Interviewer: The target is a LysR family transcriptional regulator from Pseudomonadota, possibly a single domain of it.

Target sequence: MDASAPLTAVVAFVHVAEHASFTRAADALGVSTSALSQSVRALEARMGVRLLQRTTRRVGLTEHGARFLLRVRGGLDQIDQAFAELDSARSVPA

Starting minibinder: MTREELRRRLADPELSERALRLAREAERRAREEGRSPEEQMLVAQRALLDAFGIEDDQLRLEFASAFYRFARRGGVEAALEGVREEFERARRQ

In silico complex, binder last:
């Protein structure tokens, strides 16, 4: 089983949300809009909730989507901080 | 291209050296243009995708996802190493 598959869809969602556009997010990531959209739809289906609204010219977040984005960003920041702490430990004199 | 073929290309030292050179050039150019550090990493990632010849959308998305996660902790070289490790681990599935 590919343990990274859920993270791939989460990262796809983050980029679409940040760009408010499938086209711009796909361009930034270097993938097709079809692949990006399919990845986000699979995430939504797996979770049983809608994260994005696609009824306008621009892509918006649902309430679930906005909350999820904040949680994901916070999680990624905590992982970064954990690694930064290890880097600081390497710099501490014995 | 298959996942295994991409894994082998990521391990190719000559191809990796050329890819990193192109990615660093793209990163430097974006920095000189005043783009944010995040934008600098995205253009570098784009250059890597092209240099490795990754045409499959699913593989490009997997590469981009791994690159994004590892780039947060280091530069382009560290991020590419993290991507390579991720593709190496998955081969044992």
């Amino acid at each position: 089983m590919d343990a990274s598959a859920p993270l791939t869809a989460v990262v796809a969602f983050v980029h679409v949300a940040e760009h408010a556009s499938f086209t711009r997010a796909a361009d930034a990531l270097g993938v097709s809009t079809s692949a990006l959209s399919q990845s986000v739809r699979a995430l939504e289906a797996r979770m049983g909730v809608r994260l994005l609204q696609r009824t306008t010219r621009r892509v918006g977040l649902t309430e679930h989507g906005a909350r999820f984005l904040l949680r994901v960003r916070g999680g990624l920041d905590q992982i970064d901080q954990a690694f930064a702490e290890l880097d600081s430990a390497r710099s501490v004199p014995a | 291209m298959t996942r295994e073929e991409l894994r082998r290309r990521l391990a190719d030292p000559e191809l990796s050296e050329r890819a990193l050179r192109l990615a660093r050039e793209a990163e430097r150019r974006a920095r000189e243009e005043g783009r944010s550090p995040e934008e600098q990493m995205l253009v570098a990632q784009r250059a890597l995708l092209d240099a490795f010849g990754i045409e499959d959308d699913q593989l490009r998305l997997e590469f981009a996802s791994a690159f994004y996660r590892f780039a947060r902790r280091g530069g382009v070289e560290a991020a590419l190493e993290g991507v390579r490790e991720e593709f190496e681990r998955a081969r044992r599935q």

Designer: All structures and binding outcomes here are computed predictions, and none has been measured.

Interviewer: The first step is R46H in the binder. What happens?

Designer: It ranks about level with the start, which remains the baseline. On binder helix 3, arginine forms a salt bridge with target D27 and hydrogen-bonds to its backbone. The shorter histidine keeps only the packing against target G30, so that charge pair seems dispensable.

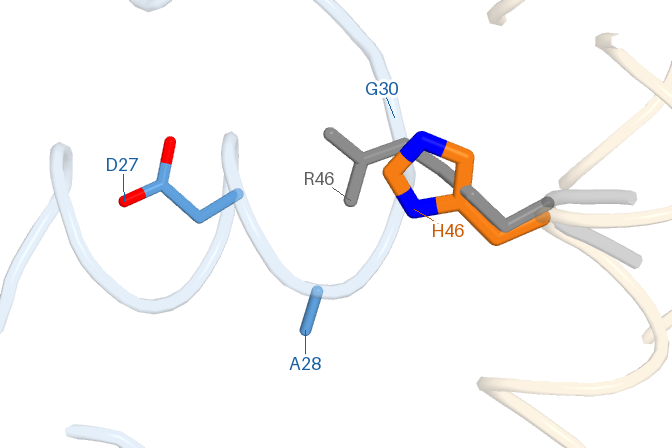
R46H near target D27, A28 and G30, with the old side chain gray, the new one orange and target residues blue. The close-ups each come from a single predicted structure, whose polar contacts are dashed; the discussion ignores those that don't recur across predictions.

Interviewer: What about L10M with A64S?

Designer: The pair ranks better and becomes the baseline. Binder position 10, on helix 1, has no steady target contact either way. On helix 4, alanine 64 only grazes target L29, whereas serine packs against it and hydrogen-bonds to its backbone. That added hydroxyl may help, but the step doesn't separate the mutations.

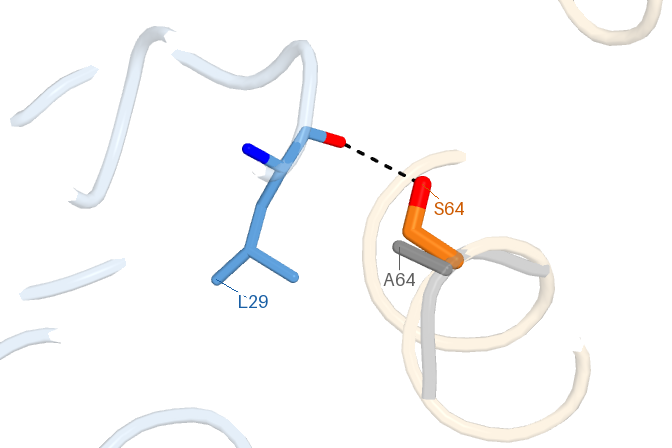
A64S beside target L29.

Interviewer: Next come T2D, R3V and S65N.

Designer: They score far below the baseline, and the model cannot place the binder confidently. Binder T2 has no steady contact, but R3 forms a salt bridge with target D2. Binder S65 nestles against target T8 and V11, bonding to the L7 backbone. Asparagine might crowd that spot, though the other mutations could also be responsible.

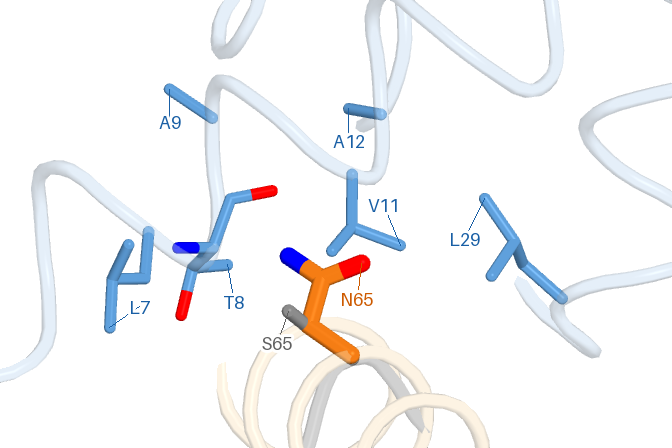
S65N laid onto the earlier pose, near target L7, T8 and V11.

Interviewer: And D57N with R73T?

Designer: This variant is far less likely to bind, by the model, and has no reliable pose. Binder D57 hydrogen-bonds to the side chain and backbone of target S32, while binder R73 lies against target D80 and F83. Losing either the carboxylate or the long arginine could weaken an end of helix 4.

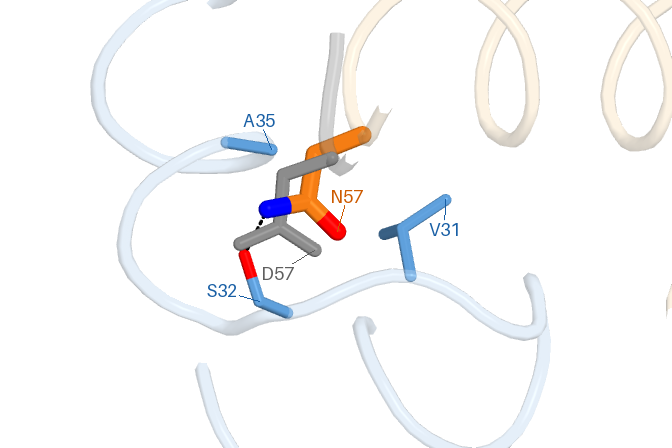
D57N with target V31, S32 and A35.

Interviewer: How does L42E do?

Designer: Its predicted effect is positive, making it the new baseline. Glutamate packs against target A28 just as leucine does, so its own contact doesn't explain the gain. Further along helix 3, binder Q45 gains a hydrogen bond to the target L29 backbone, and R46 and L49 settle against target G30, although R46 loses its salt bridge. The helix may sit more favorably.

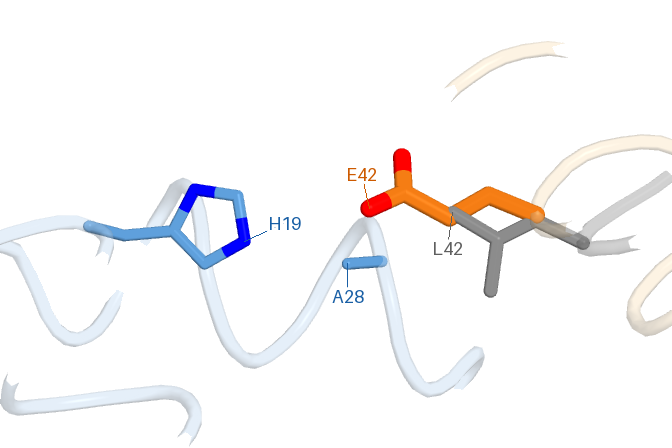
L42E near target H19 and A28.

Interviewer: Suppose R46H is combined with A51V.

Designer: The ranking hardly moves, so neither is kept. Binder R46 bonds to the target D27 backbone and touches G30; histidine bonds to the backbone of D27 and A28, apparently a fair exchange. Binder position 51 makes no lasting target contact as alanine or valine.

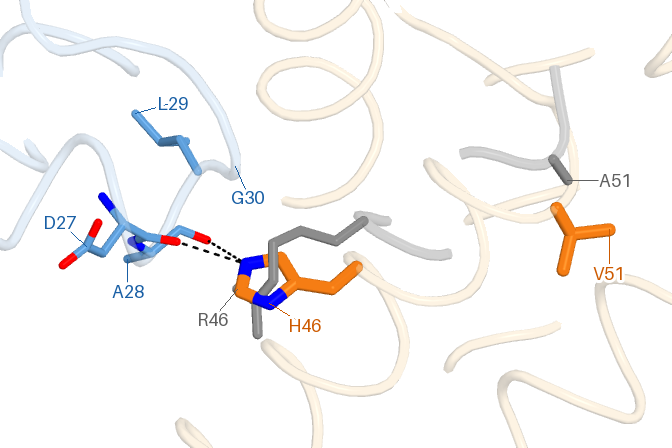
R46H and A51V, with target D27 through G30.

Interviewer: And R46H alone on this baseline?

Designer: It scores about the same and isn't adopted. Histidine again reaches the backbone of target D27 and A28, while binder Q45 loses its bond to A28 and S65 its bond to target L7. The hydrogen bonds seem to be redistributed without net benefit.

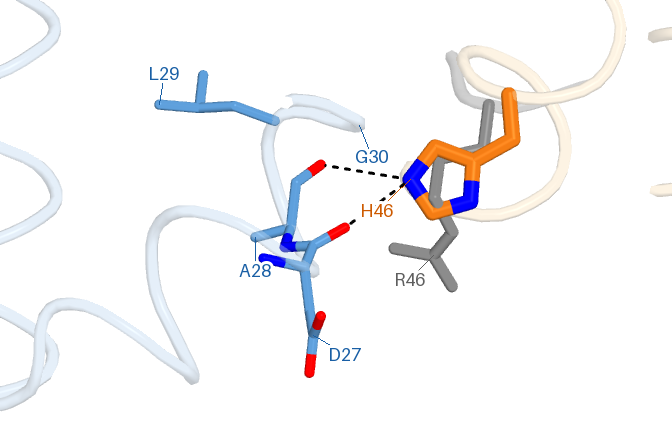
R46H alongside target D27, A28, L29 and G30.

Interviewer: What do E42K and L49F do?

Designer: Their predicted effect is neutral, leaving the baseline in place. Binder K42 keeps the packing on target A28 and adds a salt bridge with D27. But the bulkier F49 only brushes target G30, where leucine packs, and binder Q45 loses its backbone bonds. Gains and losses may cancel.

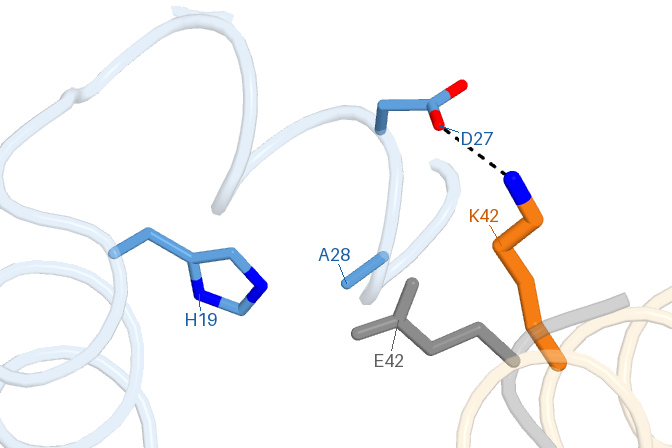
E42K near target H19, D27 and A28.

Interviewer: Then R60N with L61I?

Designer: That ranks far worse, with no dependable placement. Binder R60 donates a hydrogen bond to the target G30 backbone, and L61 packs against target T8 and V31. Asparagine may be too short for the first job, and isoleucine, which branches nearer the backbone, may be misshapen for the second.

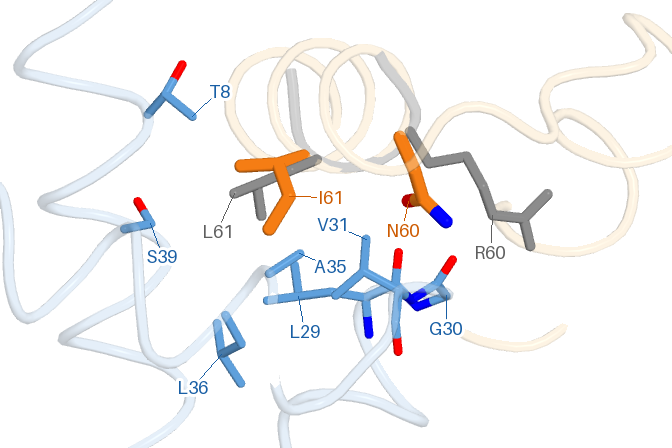
L61I and R60N laid onto the earlier pose, near target T8, G30 and V31.

Interviewer: Take L49F, Y68R and A90M together.

Designer: The predicted effect is strongly negative. Binder Y68 rests on target V11 and H15. Arginine gains a hydrogen bond to H15 and a salt bridge with target E18, but leaves V11. Binder F49 again only skims the target, and M90 loses alanine's faint touch on target D2. Since L49F is tolerated alongside E42K, I suspect the missing tyrosine ring, though it isn't isolated.

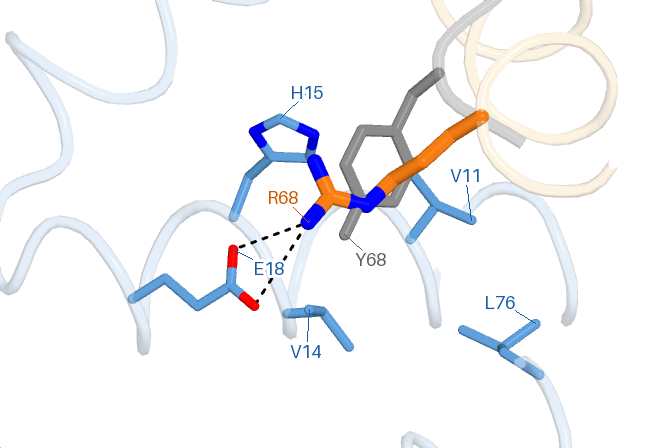
Y68R among target V11, H15 and E18.

Interviewer: How about E42D and R73M?

Designer: They score well below the baseline. Binder D42 still touches target A28, and M73 still touches target F83, so those contacts don't explain the large drop. Nearby, binder R72 loses its salt bridge to target D77 and its packing on D80. Removing a positive charge beside that acidic patch may contribute.

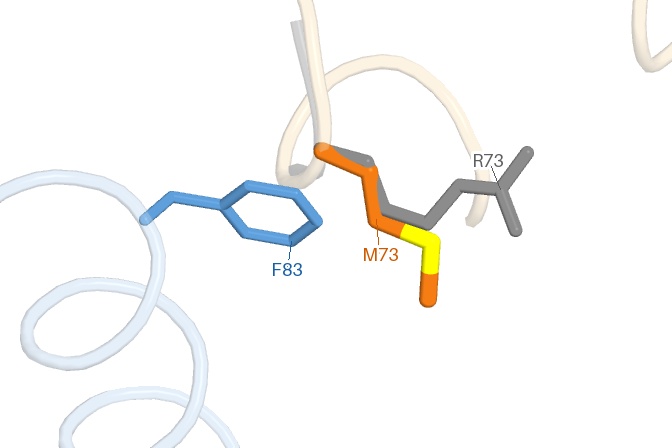
R73M beside target F83, with the old binder laid onto the new pose.

Interviewer: What comes of E42Y with S64A?

Designer: By the model, it is about as likely to bind, and the baseline stands. Binder Y42 keeps the contact with target A28 and reaches H15, packing and hydrogen-bonding there. Binder A64 still packs on target L29 but cannot make serine's hydrogen bond. One change might offset the other.

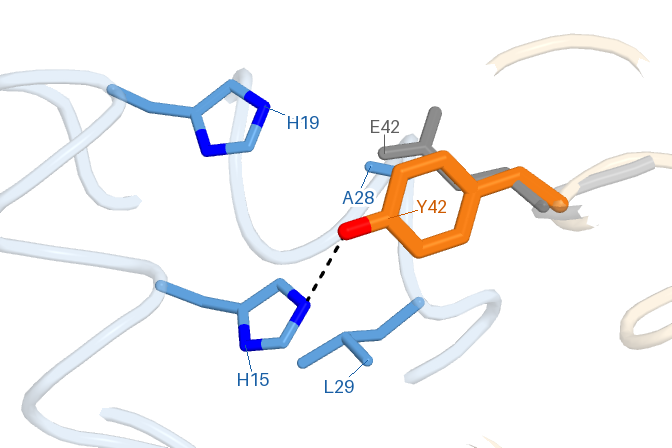
E42Y with target H15, H19, A28 and L29.

Interviewer: And S64A with S65A?

Designer: The ranking is essentially unchanged, so the serines stay. The alanines give up hydrogen bonds to the backbone of target L29 and L7, yet preserve the packing on L29, T8 and V11. This suggests that small size matters more than the hydroxyls, and cautions against crediting the earlier gain to S64's bond.

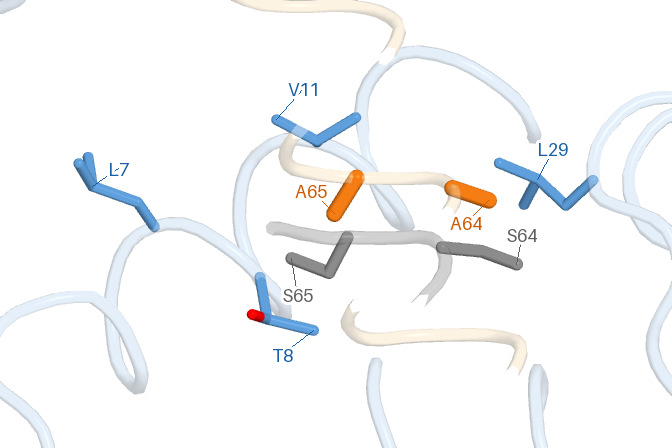
S65A and S64A against target L7, T8, V11 and L29.

Interviewer: Next is D57S with R60H.

Designer: It ranks much worse, and the pose becomes uncertain. In the baseline, binder D57 and R60 hold the target loop at S32 and G30. Both replacements are shorter and may fail to reach it, but their effects can't be separated.

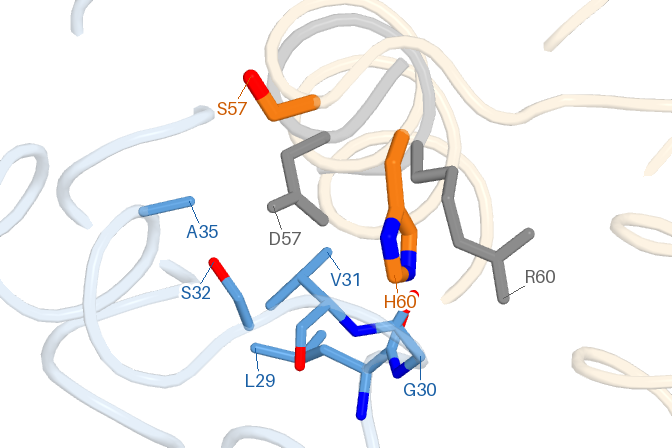
D57S and R60H laid onto the earlier pose, near target G30, V31 and S32.

Interviewer: What does L48M change?

Designer: It scores level with the baseline and isn't carried forward. Neither hydrophobic side chain contacts the target steadily from this helix 3 position, which fits the lack of effect.

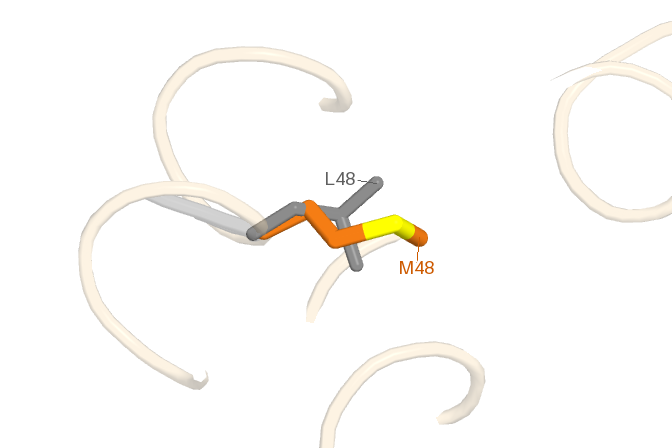
L48M, with no target residue close enough to draw.

Interviewer: And Q45Y?

Designer: That ranks worse. Binder Q45 hydrogen-bonds to the backbone of target A28 and L29. Tyrosine keeps the L29 bond and packs there, but loses A28. Binder L49, L61 and S64 also lose contacts, to target G30, T8 and L29 respectively. The rigid ring probably fits less well than a slim amide and shifts its neighbors.

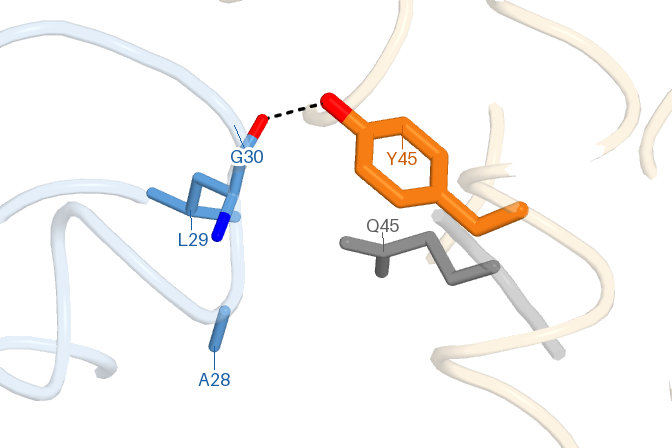
Q45Y beside target A28, L29 and G30.

Interviewer: Consider R60Y, R73Q and E86Q.

Designer: The model makes this variant far less likely to bind and offers no trustworthy pose. The mutations remove charges from binder residues that meet the target's G30 backbone, F83 and S4, respectively. Altering arginines 60 and 73 is a plausible cause, but none of the mutations is isolated.

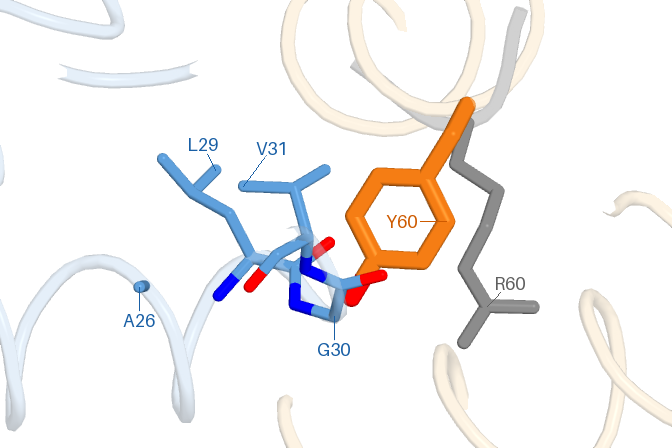
R60Y laid onto the earlier pose, near target L29, G30 and V31.

Interviewer: What about E62R, R72N and R73Q?

Designer: Their predicted effect is heavily negative. Binder position 62 goes from grazing target T8 to hydrogen-bonding with S4, and Q73 retains the contact with target F83. Binder R72, however, packs on target L76 and forms salt bridges with D77 and D80, whereas asparagine manages only a hydrogen bond to D80. The acidic patch probably favors the lost positive charge.

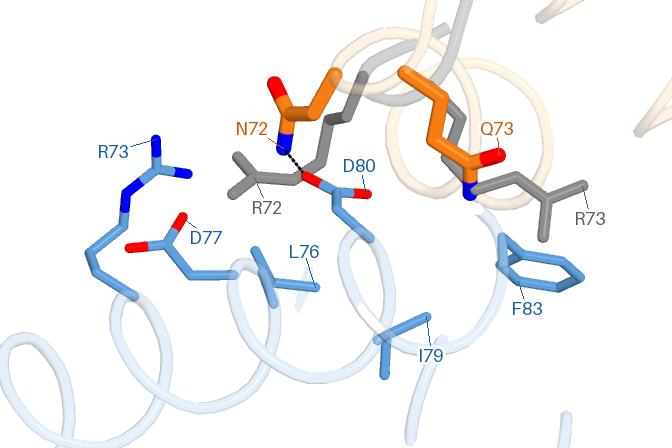
R72N and R73Q facing target L76, D77, D80 and F83.

Interviewer: And R46H with D50E and A78R?

Designer: This scores above the baseline and replaces it. Binder H46 again trades packing on target G30 for a bond to the A28 backbone, keeping the one to D27. Binder positions 50 and 78 have no steady target contact before or after. Since R46H alone is neutral, the gain seems to need at least one of those mutations, and the contacts don't show why.

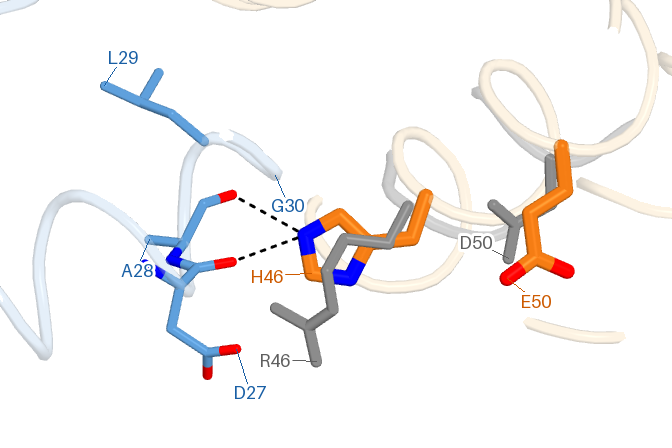
R46H and D50E, with target D27 through G30.

Interviewer: Which design comes out best overall?

Designer: That one, which carries L10M, L42E, R46H, D50E, A64S and A78R. It ranks far better than the start, with a confidently predicted interface.

Final sequence: MTREELRRRMADPELSERALRLAREAERRAREEGRSPEEQMEVAQHALLEAFGIEDDQLRLEFSSAFYRFARRGGVERALEGVREEFERARRQ

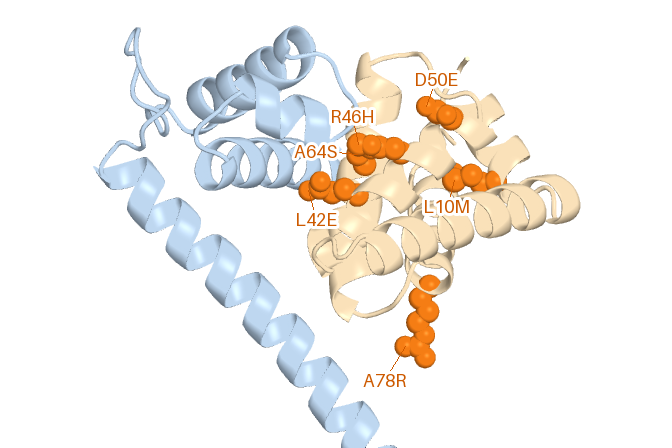
The final complex, with the target pale blue, the binder pale orange and side chains that differ from the start as orange spheres.

Interviewer: So what does this target want from a binder?

Designer: The predictions favor polar side chains that reach the exposed backbone from target D27 to S32: glutamine at binder 45, histidine or arginine at 46, aspartate at 57 and arginine at 60. Binder 42 does better as glutamate than leucine, and tolerates lysine or tyrosine in the combinations tried.

Along helix 4, they favor leucine at 61 against target T8 and V31, small residues at 64 and 65, and tyrosine at 68 over target V11 and H15. Binder R69 packs on target L7 and V11, while arginines at 72 and 73 suit the stretch containing target D77, D80 and F83.

They argue against tyrosine at 45 and against replacing binder D57, R60, Y68, R72 or R73. Every variant changing one of those five ranks far worse, though always with other mutations present. An added salt bridge is not enough in itself to improve predicted binding, especially when existing packing or backbone bonds are lost.